# Side-chain requirements of a minibinder against a Psychromonas ComF family protein

A lone phenylalanine is the only aromatic residue in the site considered here, a leucine-rich, largely helical surface on a ComF family protein from Psychromonas. The binder is a helical miniprotein of 87 residues. All structures are predicted, and every statement about binding is computed from them rather than measured.

Target sequence: MHCGCGLTASQDFCGECLQHHFDFQQLHAVASYQSPFPELIKQLKYNNQLLVADLLGLLLADSLKQRYNQQQLQIIDYLIPVPLHAKKQRTRGFNQTQLISNALTQNLPVKIAQKTIIRNKFTQAQEGLSRQQRAFNLNNAFSLSAEDKAALAGKYIVLLDDVVTTGATINSLCQCLLAAKVKRVDVWCICRTELQ

Starting binder sequence: DKVEKILLFREYFFYLIVESNSKSRAKVFKRFFYKLLKNIIDEEDIEEISELFDALEKGENFEEVAKELSKAIDRVIKKYKKREEEE

Predicted starting complex, target first:
Amino acid sequence: MHCGCGLTASQDFCGECLQHHFDFQQLHAVASYQSPFPELIKQLKYNNQLLVADLLGLLLADSLKQRYNQQQLQIIDYLIPVPLHAKKQRTRGFNQTQLISNALTQNLPVKIAQKTIIRNKFTQAQEGLSRQQRAFNLNNAFSLSAEDKAALAGKYIVLLDDVVTTGATINSLCQCLLAAKVKRVDVWCICRTELQ
Amino acid sequence: DKVEKILLFREYFFYLIVESNSKSRAKVFKRFFYKLLKNIIDEEDIEEISELFDALEKGENFEEVAKELSKAIDRVIKKYKKREEEE
Repeated sequence: MHCGCGLTASQDFCGECLQHHFDFQQLHAVASYQSPFPELIKQLKYNNQLLVADLLGLLLADSLKQRYNQQQLQIIDYLIPVPLHAKKQRTRGFNQTQLISNALTQNLPVKIAQKTIIRNKFTQAQEGLSRQQRAFNLNNAFSLSAEDKAALAGKYIVLLDDVVTTGATINSLCQCLLAAKVKRVDVWCICRTELQ
Repeated sequence: DKVEKILLFREYFFYLIVESNSKSRAKVFKRFFYKLLKNIIDEEDIEEISELFDALEKGENFEEVAKELSKAIDRVIKKYKKREEEE
């Protein structure tokens, strides 16, 4: 495993090698959070979201094909897009991680989990909260139904997000999945910030 | 809107290819080009731009090829702006 060095190329990270211990096994990013990626990711929230999702999905698929052979992809059971309001304020009616995931699966043989529901336990707006208050709220934001727990037990899961920052959202999801006896959780994203 | 899509393509090409000096993304961006513009611009423009992407992917004279590709995209933009003004 190697740390991200701010390269524009694809990057792999071990969850235990990172300075802040994470419960995922491996994270793959297309690039660090440097221009032009913040600008592209912002456009996912506006009128060009389908075009940007297609571009980002193509970039991610290409970067993943350089890291995984077909046998490695075949053992992945499900891709789960990170839920809309578990991370940051979103436009209602769509989830950009779902859009990127749809574009990715057009170019990579990986299945999106159809009925995986990760609930937000809190309905309060996140605006006005400090960073510490937001991180605390996220620790309890996710749950799985008994049906989803049974469907995911023993599975190799990949979480997909557009940007991984502190990793708090991802780690909360990982804890939820591992409590449901998921065998392995990896993370795919477009960008990460400095998680060192 | 056709012109708007070509303008977005140029903006993304500039940031992801030209400004980052990234030849590794040329192949991916060629596929994005087809997906976005194939049914919008004339076949001869598609062929010219596609050949320039192939040259860009090879990586020889990257800056020169990227400039020629930018110029080709600009010619297409001017062509389609003129067509819209005539409608």

Initially, the binder's first helix lays Y12, Y15 and L16 over a patch that includes target P36, L40 and L55, while its second sets V28 and F32 against target L58. Each mutant derives from the incumbent, the best binder so far, and is compared with it.

1. K67R is predicted to bind on par with the starting design, which remains the incumbent. The position lies in helix 4, where neither lysine nor arginine makes steady contact with the target.

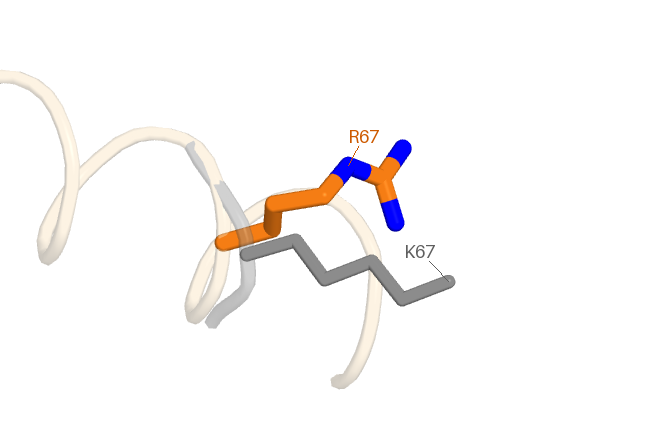
K67R, with no target residue near enough to draw; close-ups show old side chains in gray, new ones in orange and target residues in blue. Throughout, dashed lines are the polar contacts of just the one model drawn; a bond that most other predictions lack is treated as absent in the text.

2. Relative to the incumbent, R25Y makes a far better predicted binder. The helix 2 arginine only grazes target F37 and L59, whereas tyrosine rests against both, and its ring probably suits this nonpolar patch better than a charged group. In helix 1, Y12 switches its hydrogen bond from target Q43 to N48, and binder Y15 gains contact with target E39 and L40. The mutation is carried forward.

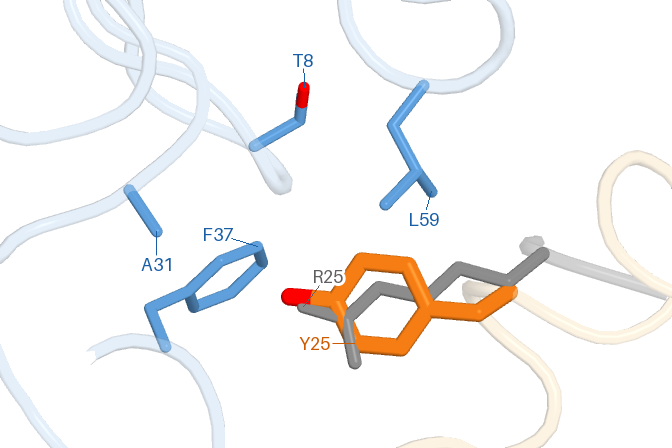
R25Y with target T8, A31, F37 and L59.

3. Modelled binding deteriorates sharply after L8Y/Y25W/F29N/K35R. No reliable pose emerges, so the cause is uncertain. Plausible liabilities include a polar asparagine beside target L55 and a bulkier ring beside target F37.

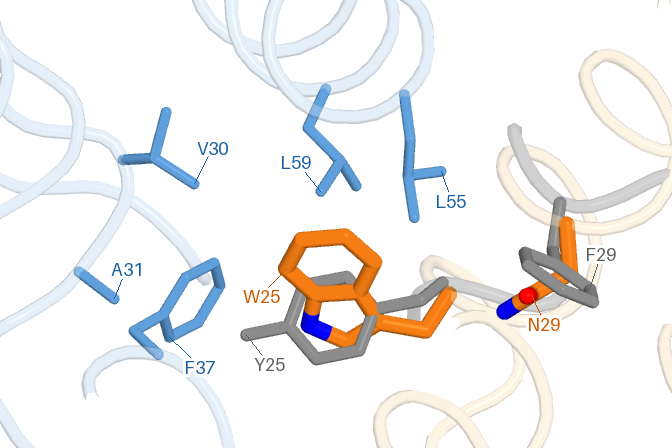
Y25W and F29N, laid onto the earlier pose, with target F37, L55 and L59.

4. V28H registers as a large predicted regression, and the binder cannot be placed with confidence. The helix 2 valine lies against target L58, L59 and D62, where histidine may be too large or too polar.

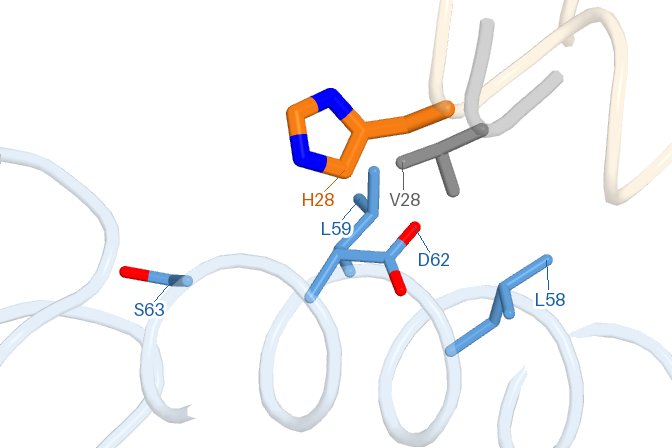
V28H with target L58, L59, D62 and S63.

5. Y15M/E87Q is expected to bind more tightly and becomes the incumbent. Methionine in helix 1 keeps the tyrosine's contacts with target P36, E39 and L40, and binder E19 no longer sits near the like-charged target E39. Binder residue 87, at the chain's end, has no steady contact in either form. A better fit by flexible methionine is plausible, but neither mutation is tested alone.

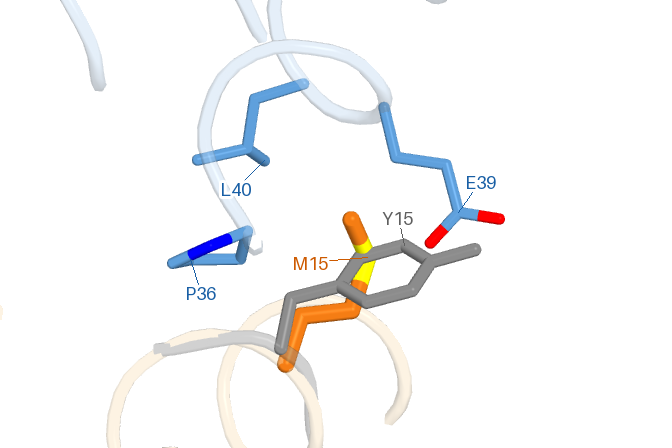
Y15M with target P36, E39 and L40.

6. Compared with the incumbent, F32L gives a poorer predicted binder. Leucine still reaches target L55 and L58 from helix 2, so a lost partner at this position is not the explanation. The broader phenyl ring may simply cover these leucines more fully.

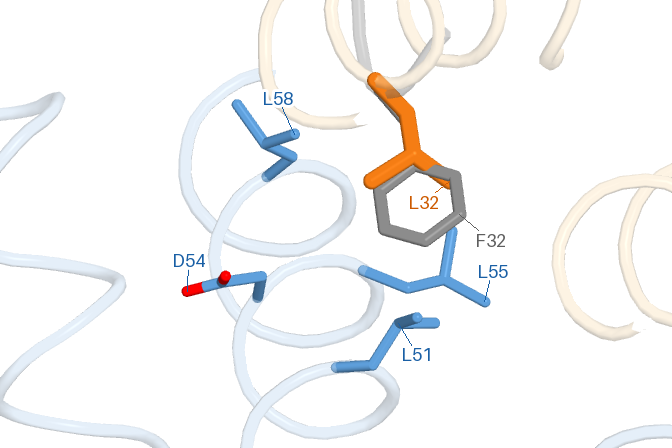
F32L with target L51, D54, L55 and L58.

7. Computed binding falls steeply after M15K/Y25L/F32L/L36V, leaving no trustworthy pose. The mutant repeats the unfavorable F32L, removes the ring facing target F37, shortens the side chain meeting target L51 and places a charge near target P36 and L40. These effects cannot be separated.

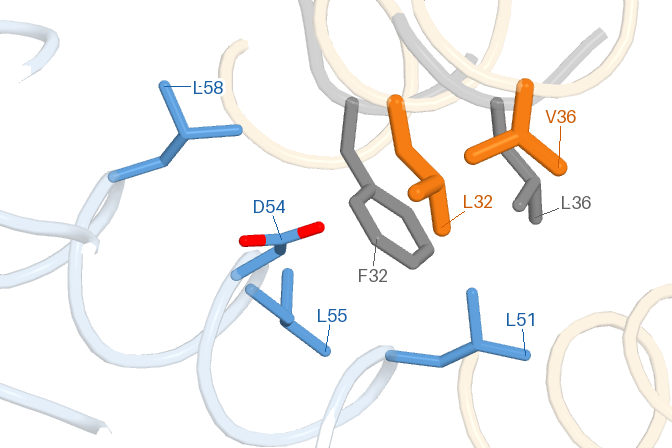
F32L and L36V, laid onto the earlier pose, with target L51, D54, L55 and L58.

8. Y12M/M15F is a predicted step back from the incumbent. Binder M12 retains target V52 and L55 but loses L40, Q43 and the hydrogen bond to N48. Binder F15 keeps only target E39. Both helix 1 positions thus give up target L40, and this thinner nonpolar coverage may account for the decline.

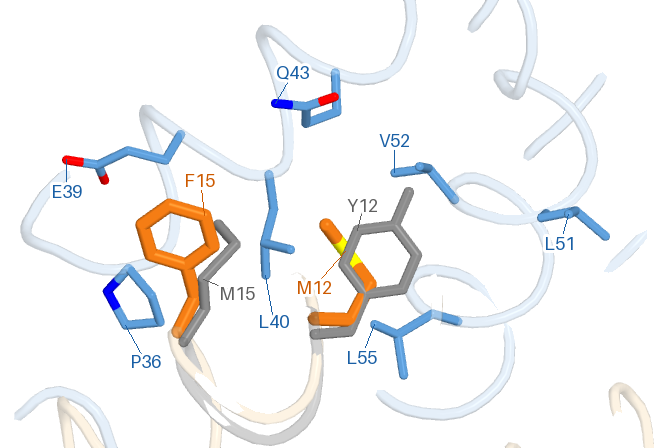
Y12M and M15F with target P36, E39, L40, Q43, V52 and L55.

9. L8F/Y25R/R31Y/F32Y is predicted to bind far more loosely. New contacts do form: binder F8 reaches target L51 and V52, and binder Y32 hydrogen-bonds to the backbone of target L51. However, binder Y31 trades a salt bridge to target D62 for contact with L58, and the restored R25 scarcely meets target F37 and L59. Given mutant 2, that reversal probably contributes, although it is not isolated here.

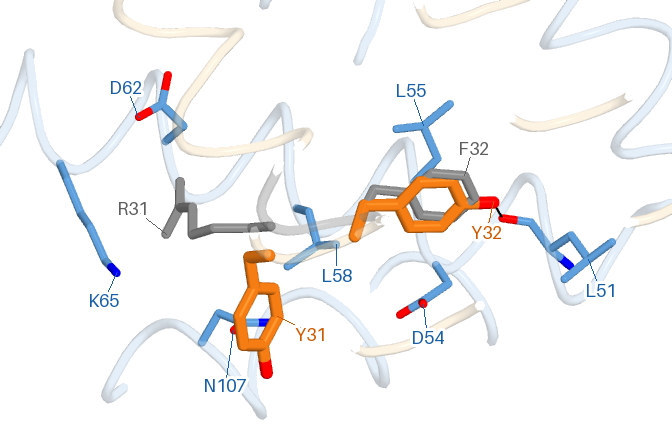
F32Y and R31Y with target L51, D54, L55, L58, D62 and K65.

10. Relative to the incumbent, F29I yields an equivalent predicted binder and is not retained. Isoleucine only brushes target L55, on which phenylalanine rests, suggesting that this helix 2 contact adds little.

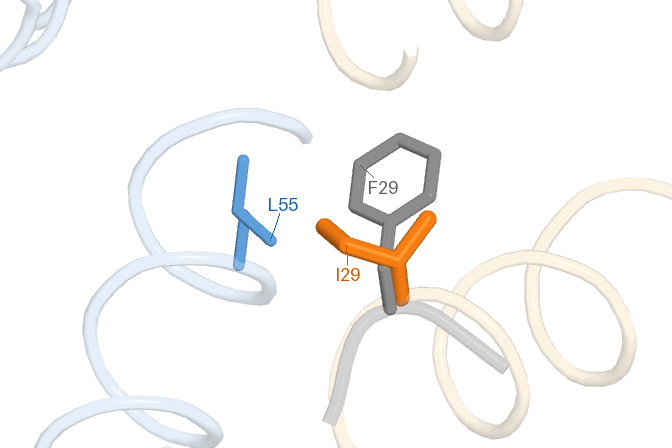
F29I with target L55.

11. Predicted binding improves after L8K/F14S/R31K/L36A, and all four mutations pass into the incumbent. Binder K8 adds a hydrogen bond to target Q43, while binder position 14 stays out of contact. Binder K31 lies against target L58, losing the salt bridge to D62 and remaining near the like-charged K65. The small A36 largely withdraws from target L51, which binder K5 and Y12 now contact. The helices may settle differently around that leucine, but no single mutation can be credited.

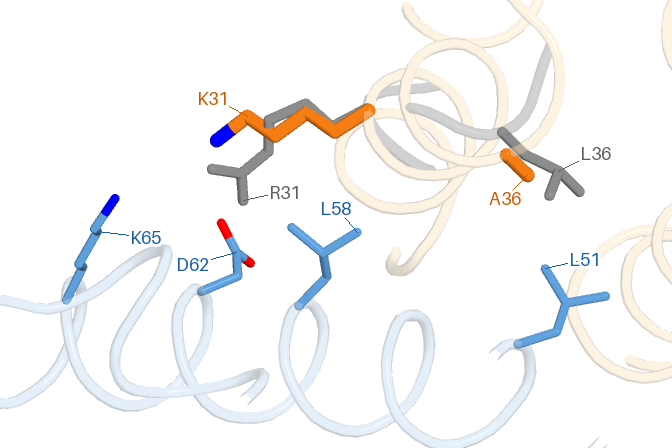
R31K and L36A with target L51, L58, D62 and K65.

12. A36P marks a severe computed regression, with no dependable pose. Because alanine hardly touches target L51, the likelier cause is structural: proline lacks a backbone amide hydrogen and may distort helix 2.

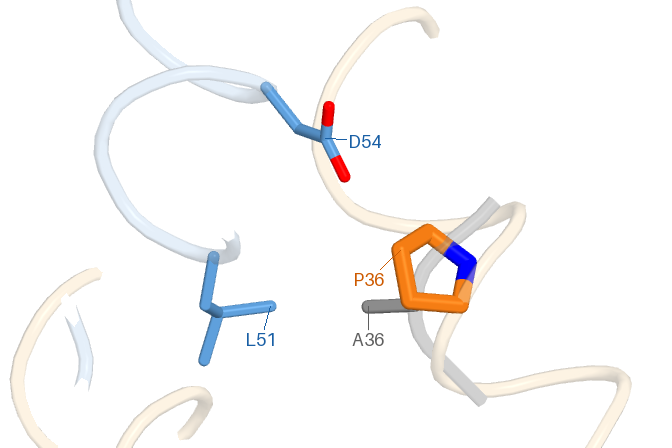
A36P, laid onto the earlier pose, with target L51 and D54.

13. K8R/F32A is expected to bind more loosely than the incumbent. Alanine keeps target L55 but forfeits the ring's contacts with L51, D54 and L58. Arginine gains target L51 and loses the hydrogen bond to Q43. Removal of the ring is the more plausible cause, consistent with F32L.

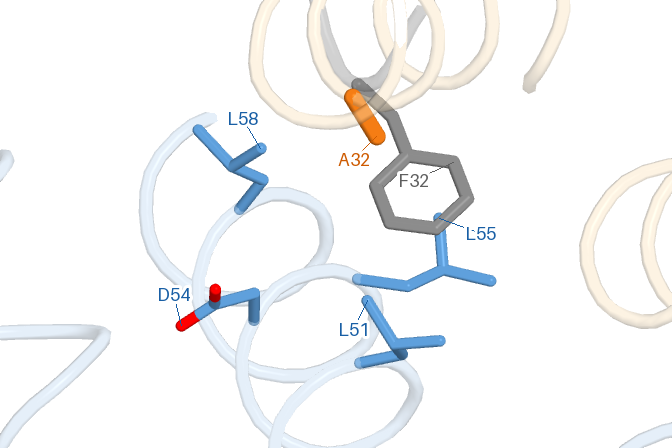
F32A with target L51, D54, L55 and L58.

14. Against the incumbent, M15P/V28Y makes a far poorer predicted binder. Proline abandons target P36, E39 and L40, while tyrosine hydrogen-bonds to target D62 but loses L58. The pose shifts, and binder K5, K8 and Y12 each lose contact with a partner. Distortion of helix 1 and crowding at position 28 could both contribute.

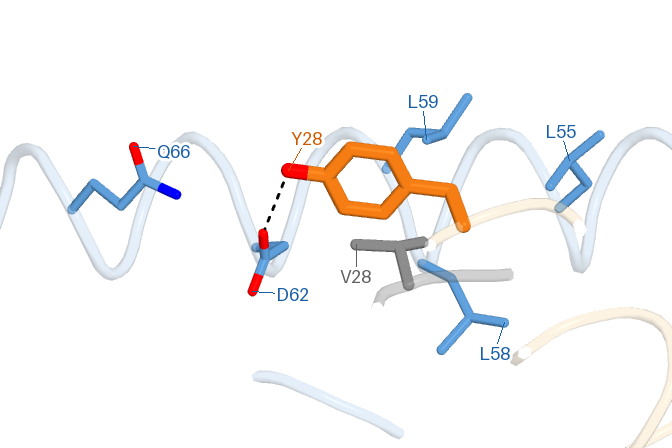
V28Y with target L55, L58, L59, D62 and Q66.

15. Modelled binding remains comparable after K8E, and the incumbent stands. Glutamate in helix 1 meets target L51 instead of Q43 and N48, and binder Y12 loses its hydrogen bond to target N48. Neither these polar contacts nor the positive charge appears essential.

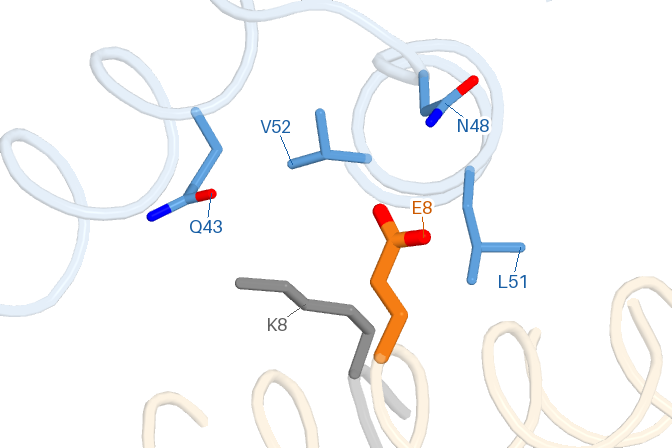
K8E with target Q43, N48, L51 and V52.

16. E11D brings no appreciable predicted change and is not adopted. Shortening this helix 1 side chain preserves its charge, and neither form steadily engages the target.

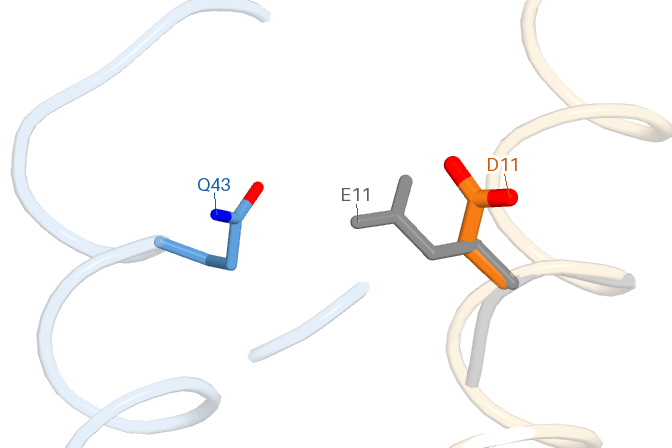
E11D with target Q43.

The best design overall is mutant 11, which carries L8K/F14S/Y15M/R25Y/R31K/L36A/E87Q. Its interface is confidently modelled, and it is predicted to bind far better than the starting design.

Final binder sequence: DKVEKILKFREYFSMLIVESNSKSYAKVFKKFFYKALKNIIDEEDIEEISELFDALEKGENFEEVAKELSKAIDRVIKKYKKREEEQ

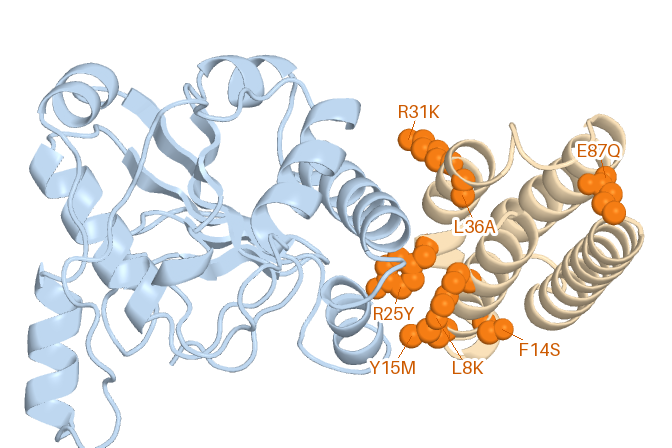
The final complex, with the target in pale blue, the binder in pale orange and side chains that differ from the start as orange spheres.

For this target, the predictions favor nonpolar coverage by two binder helices. On helix 2, they favor tyrosine at position 25 against target F37 and L59, compact valine at 28 beside target L58 and L59, and phenylalanine at 32 across target L51, L55 and L58. Single mutations support each choice. On helix 1, where the evidence comes from combined mutations, they favor tyrosine at 12 and methionine at 15 around target L40. Binder L16 adds nonpolar contact and binder K35 forms a salt bridge with target D54, although neither is tested individually.

Binder positions 8, 11, 29 and 67 tolerate the single substitutions tried, and a new hydrogen bond does not by itself ensure a predicted gain. The predictions disfavor arginine at 25, bulky rings at 28, smaller side chains at 32 and proline within either contact helix.